# Side-chain substitutions in a minibinder against a TPP-binding protein

Our target is a bacterial thiamine pyrophosphate enzyme TPP-binding domain-containing protein.

Target sequence: MMDGIAALRVLTRERTDEVVLTCMSNSYDWSKVSKRPELDLSAGGAMGKASSFALGLALARPKERVWVLDGDGSLLMNLGCLVTVASMAPKNLLHVVWENDAYDTTGGQAVPGAGLFDLVAIAKGAGYPNAFVFEDVEDFQNRIKEVLSLQGPTMVVLKVVSLGRRPPAGLPRAAEAFPRLRQLLAQRPT

Starting minibinder sequence: GKTLPEELVEILDDAVENDPDVSDEEKEEIEEAKKNKDSDLALFYAFGFSNDYDKVYEIYKKYR

Co-folded model of the target and the binder:
Amino acid sequence: MMDGIAALRVLTRERTDEVVLTCMSNSYDWSKVSKRPELDLSAGGAMGKASSFALGLALARPKERVWVLDGDGSLLMNLGCLVTVASMAPKNLLHVVWENDAYDTTGGQAVPGAGLFDLVAIAKGAGYPNAFVFEDVEDFQNRIKEVLSLQGPTMVVLKVVSLGRRPPAGLPRAAEAFPRLRQLLAQRPT
Amino acid sequence: GKTLPEELVEILDDAVENDPDVSDEEKEEIEEAKKNKDSDLALFYAFGFSNDYDKVYEIYKKYR
């Protein structure tokens, strides 16, 4: 299992101009490492819906690369979204799922089947063309460029040690972020 | 400007009224998107909170 901040730094080292959508479980940690906060936004506390928000953004901006940082507990509350994402086939979507140690997720038993499910298998079964799991930071670092070169939707499961309780995220919510994002993205080739 | 499509407003109103996952902060943001006729933000929230993705996507294709 990886240190969560170290795993996020693999992503920040590869990031150039991607738009990154976080949910509450990831927003605090991402805010500590992001080098492009002007391209970050939060979907708030919409449990199980981070991929749906990211899908909408990816469909609206097909020339932009969109990353969503999702949590395993949140995703498991609405696995049906994976079929929707796969069927809409957003080539520009990277779906990153932060998978915590089963002992540290919401009371250890809050997620049904903790330690028994395989999110890569679930994503592929839902129709994702690409899905990967990483348990080692060096392996993730060595392979991330290959992963990012694929046409999405791509799932990347990051098996990380729980970071404990987090304060509320400081990242801007969509309503605050969108005017700035629209301005920045209007300057890009489409 | 253009007004938001009635079907899109109905989806958003249903989310604000009936979806327990929509926070008070999100309700305020949805109402602001409607007031400002911000179609991109309205669609963003409709995709996130709708139970009928095909309907939202058809609206997106027609509106965009």

Every structure and outcome here is computed, so the verdicts reflect predicted interfaces and no measured affinity.

## Phe44→Leu

We begin with Phe44→Leu, and predicted binding is weaker. In the parent, meaning our best design so far, Phe44 reaches from helix 3 to the target's Leu41, Phe53, Ala174 and Phe178. With leucine, the binder cannot be placed reliably. Leucine is hydrophobic too, so this patch probably needs the size and flat face of a ring.

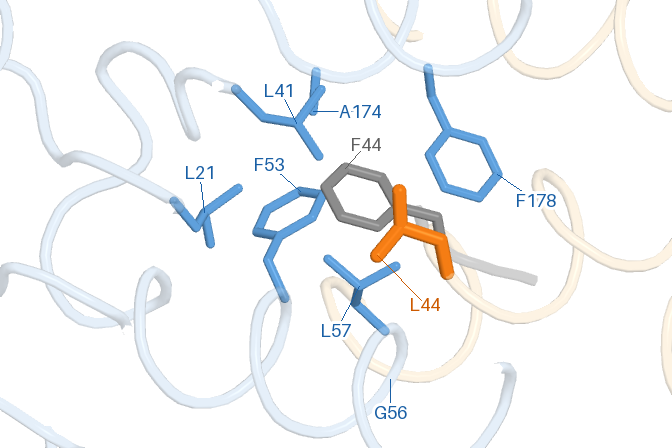
Phe44→Leu, with the old side chain gray, the new one orange, and target residues including Leu41, Phe53 and Phe178 blue. These views use one predicted model apiece and draw its polar contacts as dashes; a bond that most other predictions lack is treated as absent in the text.

## Glu26→Thr + Asp40→Trp

With Glu26→Thr + Asp40→Trp, computed binding is essentially unchanged. Glu26 in helix 2 and Asp40 in helix 3 give up salt bridges to the target's Arg173 and Arg182, respectively. The binder shifts, and its tryptophan lies against a broad target surface including Leu57, Phe178 and Leu185. New hydrophobic contact may offset the lost charge pairs. We keep the parent.

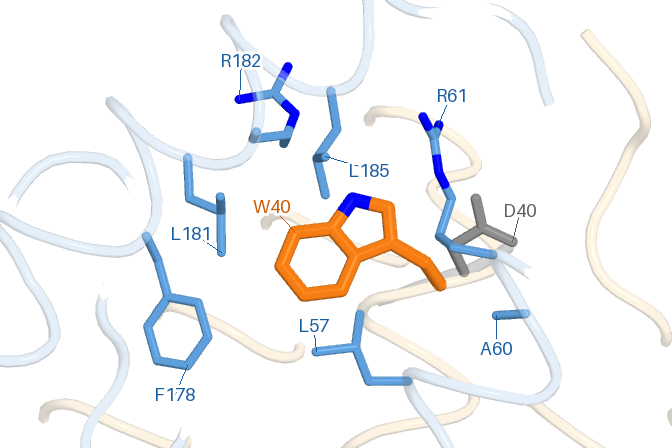
Asp40→Trp near target Leu57, Phe178 and Arg182, with the old binder laid onto the new pose.

## Phe49→Met

The Phe49→Met mutant is expected to be a weaker binder. The parent's ring, on helix 3, rests against the target's Ala46, Lys49 and Phe53, whereas the mutant's placement is uncertain. A flexible methionine plausibly makes a poorer partner for target Phe53 than a rigid aromatic ring does.

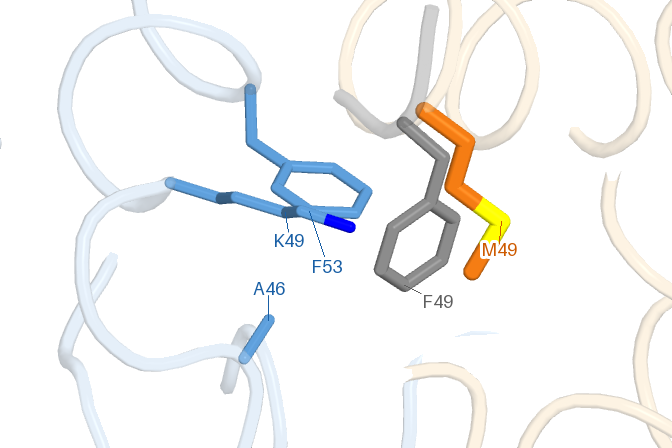
Phe49→Met beside target Ala46, Lys49 and Phe53.

## Asp38→Thr + Tyr57→Met

Next comes Asp38→Thr + Tyr57→Met, and the modelled interface deteriorates. Loop residue 38 loses its salt bridge to target Arg182, as does the binder's Asp40. On helix 4, tyrosine spans the target's Leu59 and Met88, but methionine reaches only Met88. Either the charge or the packing could matter, and this mutant cannot separate them.

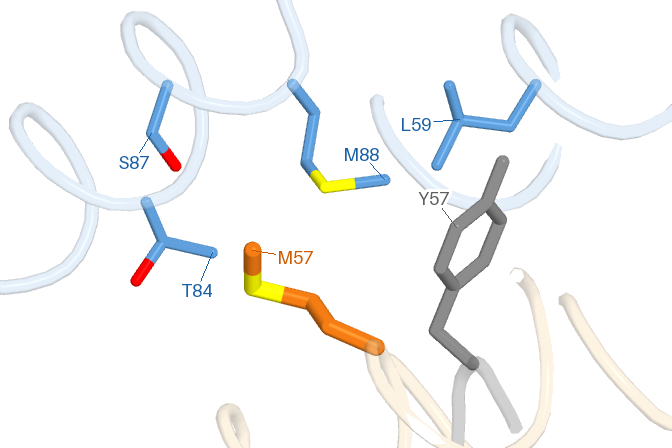
Tyr57→Met beside target Leu59 and Met88.

## Glu29→Arg

For Glu29→Arg, the predicted effect is negative. Glu29, on helix 2, touches the target's Ala175 and pairs with its Arg173. The mutant has no dependable bound arrangement to inspect, but repulsion between the two arginines is a reasonable inference.

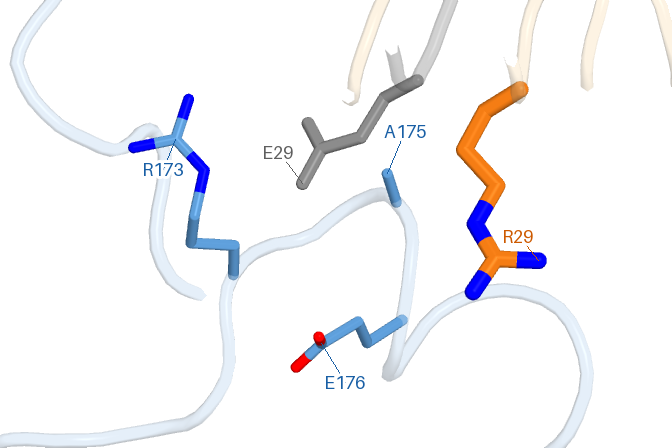
Glu29→Arg near target Arg173, Ala175 and Glu176.

## Glu29→Lys

With Glu29→Lys, computed binding goes down. Again a base replaces the acid that pairs with target Arg173, and again the binder's position is in doubt. Two differently shaped side chains giving the same result point toward their shared positive charge. The starting design remains our parent.

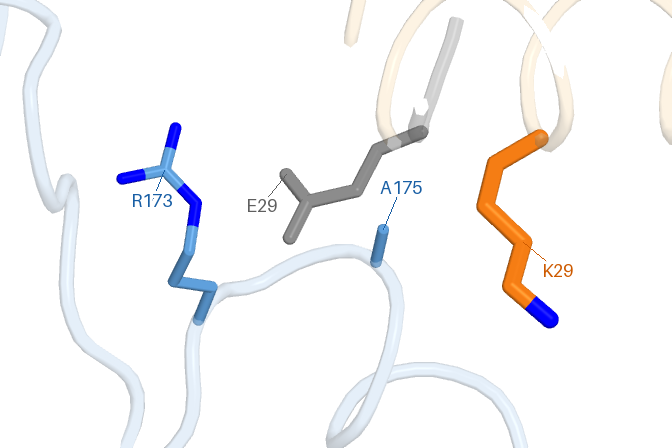
Glu29→Lys near target Arg173 and Ala175.

## Val22→Ile + Phe47→Leu

Now take Val22→Ile + Phe47→Leu, where predicted binding is weaker. Val22 sits in a loop without lasting target contact, while Phe47, on helix 3, covers target Gly56. Glycine leaves room for a ring to approach the backbone, and leucine may fill that room less well. This stays tentative, since both positions change and the mutant's placement is unreliable.

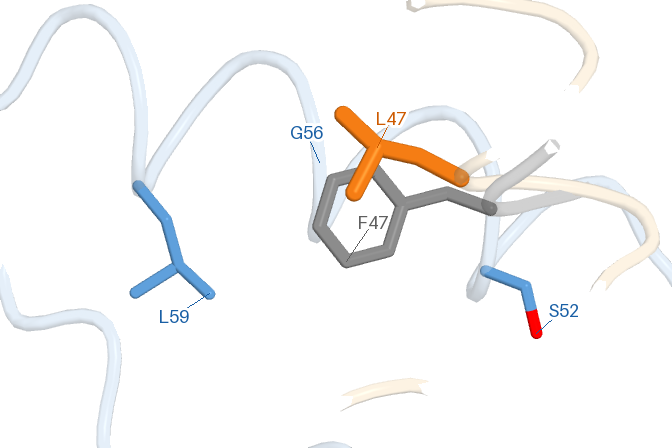
Phe47→Leu beside target Ser52, Gly56 and Leu59.

## Leu41→Met + Phe44→Tyr

When the binder carries Leu41→Met + Phe44→Tyr, the modelled interface improves. Both substitutions lie in helix 3. Met41 keeps leucine's contacts with target Ala174, Ala175 and Phe178. Tyr44 keeps phenylalanine's partners and also reaches target Leu21. Nearby, the binder's Asp40 gains a salt bridge to target Arg61, although some packing elsewhere is lost.

Preserving the ring while extending its reach may suit this patch, but we cannot credit either substitution alone. Both go forward in the new parent.

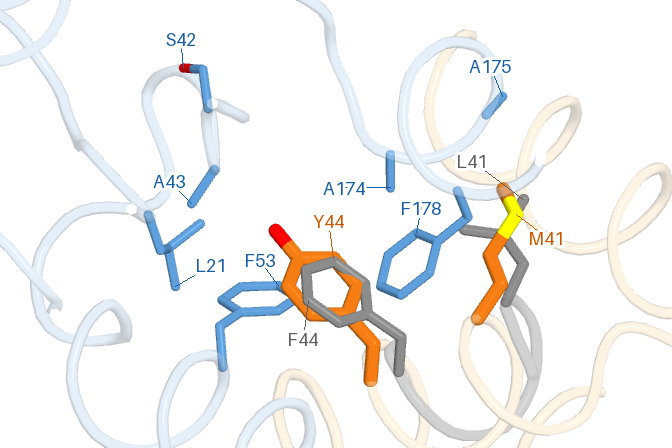
Leu41→Met + Phe44→Tyr among target Leu21, Phe53, Ala174, Ala175 and Phe178.

## Asp40→Tyr + Tyr57→Leu

Asp40→Tyr + Tyr57→Leu sends computed binding sharply down. The mutant, which cannot be positioned with confidence, lacks both the acid that pairs with target Arg61 and the ring that spans target Leu59 and Met88. A bulky residue at 40 is tolerated in our earlier tryptophan mutant, so suspicion leans toward position 57, though the parents differ.

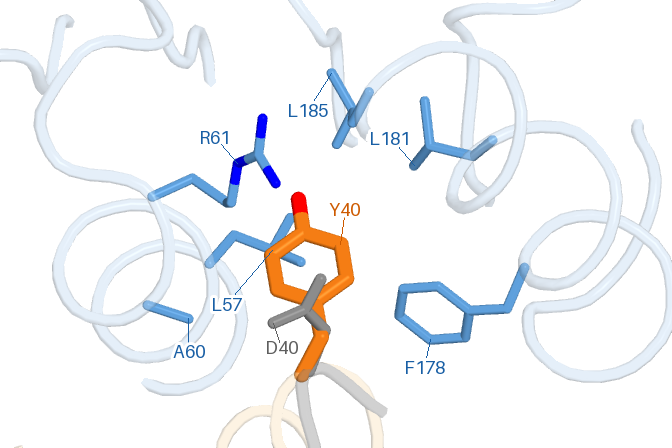
Asp40→Tyr near target Ala60, Arg61 and Phe178.

## Asp21→Glu

Asp21→Glu leaves predicted binding about where it is. The loop aspartate lies against target Lys49 and forms a salt bridge with it, while the longer glutamate only grazes target Met47 and Lys49. Perhaps keeping a negative charge nearby is enough. We stay with aspartate.

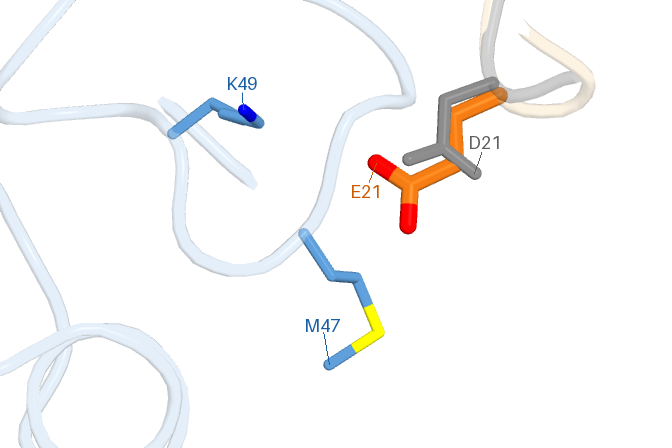
Asp21→Glu beside target Met47 and Lys49.

## Phe47→Leu + Phe49→Ile

The Phe47→Leu + Phe49→Ile mutant is expected to be a far weaker binder. In this parent, Phe47 meets the target's Leu55, Gly56, Leu59 and Met88, and Phe49 meets its Lys49 and Phe53. With both rings gone, no trustworthy complex emerges. As the earlier mutants at these positions also suggest, smaller aliphatic side chains seem unable to cover the same surface.

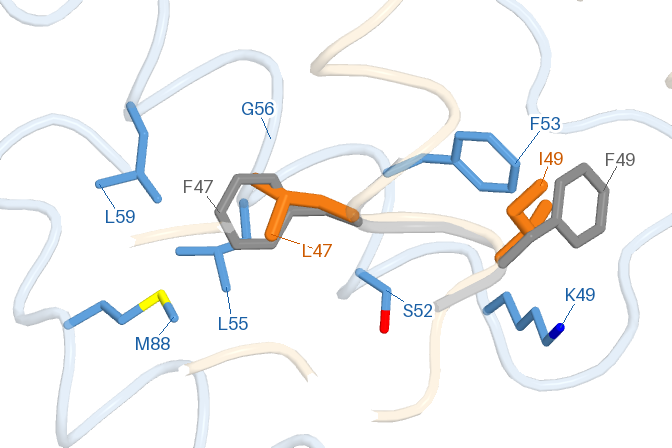
Phe47→Leu + Phe49→Ile among target Lys49, Phe53, Gly56 and Leu59.

## Tyr53→Lys

Moving to helix 4, Tyr53→Lys makes predicted binding stronger. Tyrosine lies against target Ser52, Cys81 and Thr84, and lysine retains Ser52 and Thr84, presumably through the hydrocarbon part of its side chain. Elsewhere, the binder's Glu29 picks up target Ala174, while its Gly48 backbone loses a hydrogen bond to target Ser52. These contacts do not readily explain the gain. Lys53 joins the parent.

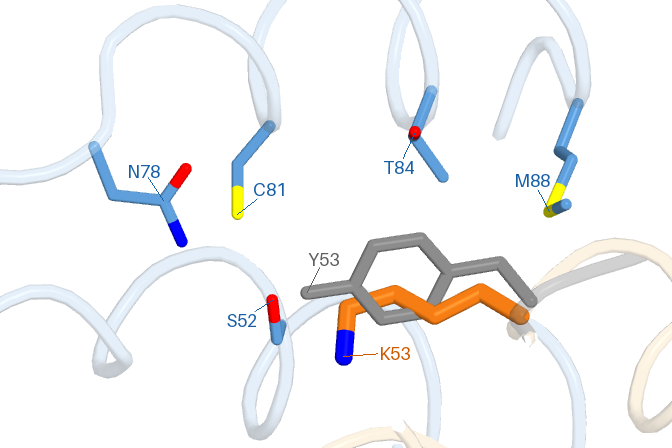
Tyr53→Lys near target Ser52, Cys81 and Thr84.

## Gly48→Val

With Gly48→Val, the modelled interface deteriorates badly. This helix 3 glycine just brushes target Lys49, Ser52 and Phe53. Valine presses against that phenylalanine, but the binder shifts, its Asp21 loses the salt bridge to target Lys49, and its Leu43 leaves target Ala60. There is probably too little room here for a branched side chain, so one local contact comes at the cost of others.

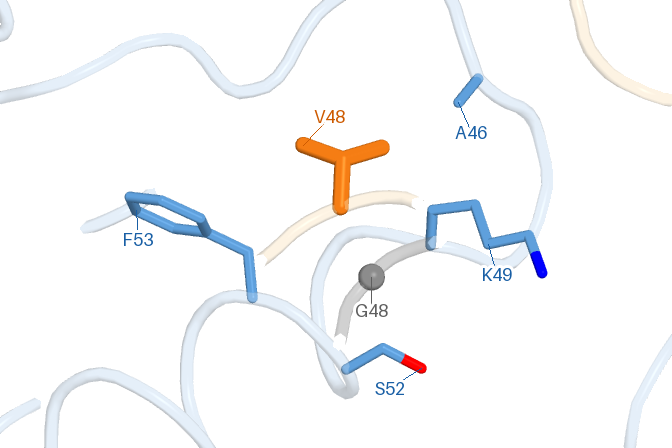
Gly48→Val beside target Lys49, Ser52 and Phe53.

## Phe47→Ser + Asp54→Leu

For Phe47→Ser + Asp54→Leu, the predicted effect is strongly negative. Serine hydrogen-bonds to the target backbone at Ser52 and Gly56, but gives up the ring's packing against target Leu55, Leu59 and Met88. Position 54, in helix 4, hardly reaches the target before or after. The likelier cause is therefore the missing ring, for which the new hydrogen bonds apparently cannot compensate.

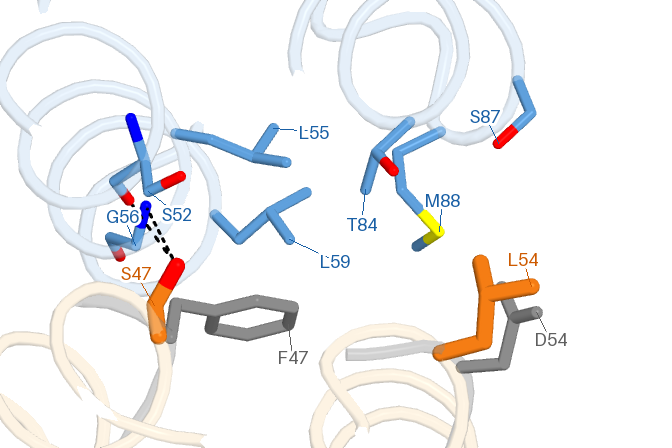
Phe47→Ser + Asp54→Leu near target Ser52, Gly56, Ser87 and Met88.

## Leu43→Phe + Tyr44→Gln

Leu43→Phe + Tyr44→Gln gives much weaker predicted binding. On the parent's helix 3, Leu43 touches target Ala60, and Tyr44 sits among target Leu21, Leu41, Phe53 and Phe178. How the mutant would sit is unclear. Polar glutamine probably suits that hydrophobic patch poorly, although crowding from the larger residue at 43 could contribute.

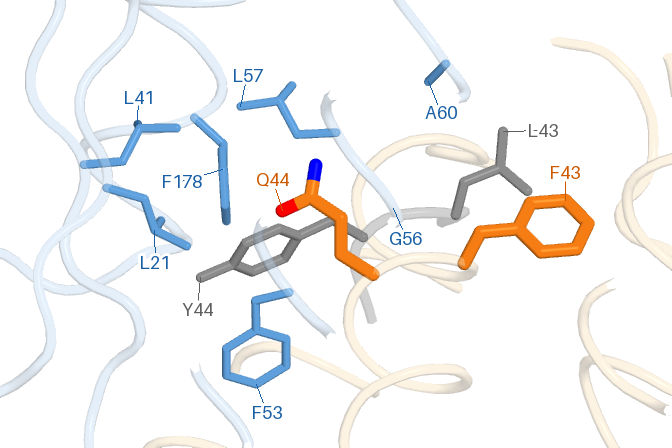
Leu43→Phe + Tyr44→Gln among target Leu21, Phe53, Ala60 and Phe178.

## Met41→Ile

The predicted effect of Met41→Ile is roughly neutral. Isoleucine keeps methionine's contact with target Phe178 and adds target Ala174. The binder's Asp40 gains a salt bridge to target Arg182 but loses packing against target Arg61. Position 41 appears to accept several hydrophobic shapes, and we keep methionine.

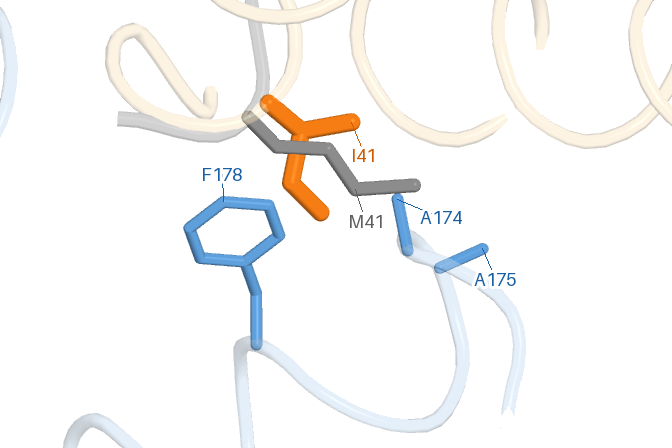
Met41→Ile beside target Ala174, Ala175 and Phe178.

## Tyr57→Met

With Tyr57→Met on its own, computed binding goes down steeply. Once again methionine holds on to target Met88 and loses target Leu59. This time no second substitution clouds the result, and we can infer that tyrosine's broad ring is valuable for spanning both residues. Tyr57 stays.

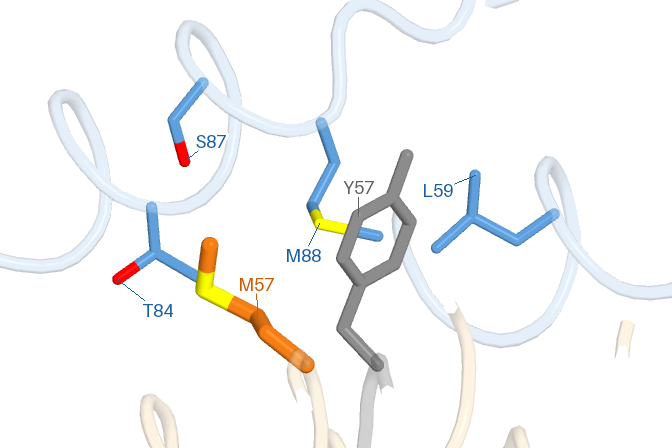
Tyr57→Met near target Leu59, Thr84 and Met88.

## Glu32→Ile + Asp54→Asn

The Glu32→Ile + Asp54→Asn mutant is expected to be a stronger binder. Glu32, in helix 2, has no persistent target partner, whereas isoleucine settles against target Ala175. Residue 54 only skims target Met88 in either form. Elsewhere, the binder's Tyr44 gains target Leu57, and its Asp19 loses a salt bridge to target Lys49. The added hydrophobic contact may help, as may removing negative charge, but the two substitutions are not tested apart. We keep both.

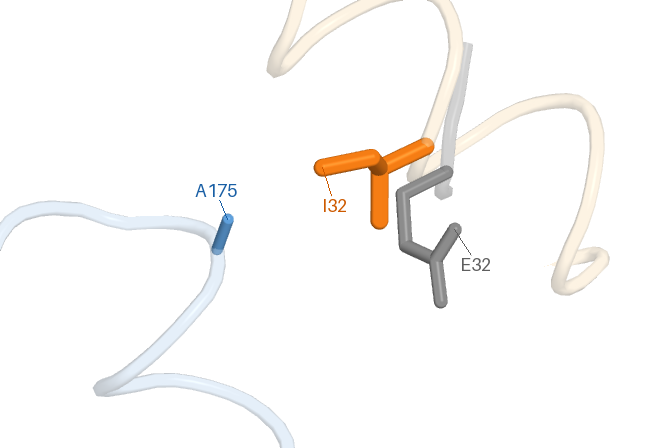
Glu32→Ile beside target Ala175.

## Glu32→Ile + Leu41→Met + Phe44→Tyr + Tyr53→Lys + Asp54→Asn

Together, these substitutions give our best design. Its predicted binding is far stronger than the starting design's, and its interface is modelled with confidence.

Final sequence: GKTLPEELVEILDDAVENDPDVSDEEKEEIEIAKKNKDSDMALYYAFGFSNDKNKVYEIYKKYR

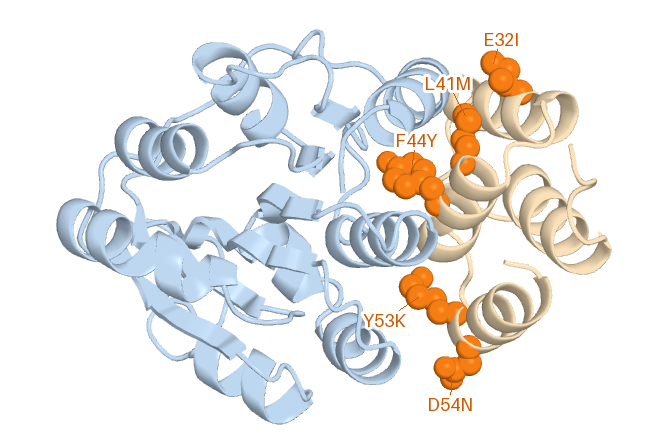
The whole final complex, with the target pale blue, the binder pale orange, and side chains that differ from the start as orange spheres.

So what does this target want from a binder? The predictions favor an aromatic core on helix 3: Tyr44 in the hydrophobic patch around target Phe53 and Phe178, Phe47 over target Gly56, and Phe49 against target Lys49 and Phe53. Between those last two rings they favor glycine at 48, which seems to allow a close approach. On helix 4, they favor Tyr57 across target Leu59 and Met88, and lysine over tyrosine at 53.

Around that core, the preferred model has hydrophobic side chains at binder positions 32 and 41, near target Ala175, with some freedom of shape at 41. Its acids face the target's bases: Asp21 pairs with Lys49, Glu25 and Glu26 with Arg173, Asp38 with Arg182, and Asp40 with Arg61. Some of these pairs appear negotiable.

The predictions argue against a positive charge at binder position 29, a branched side chain at 48, and trading the rings at 44, 47, 49 or 57 for aliphatic or small polar side chains.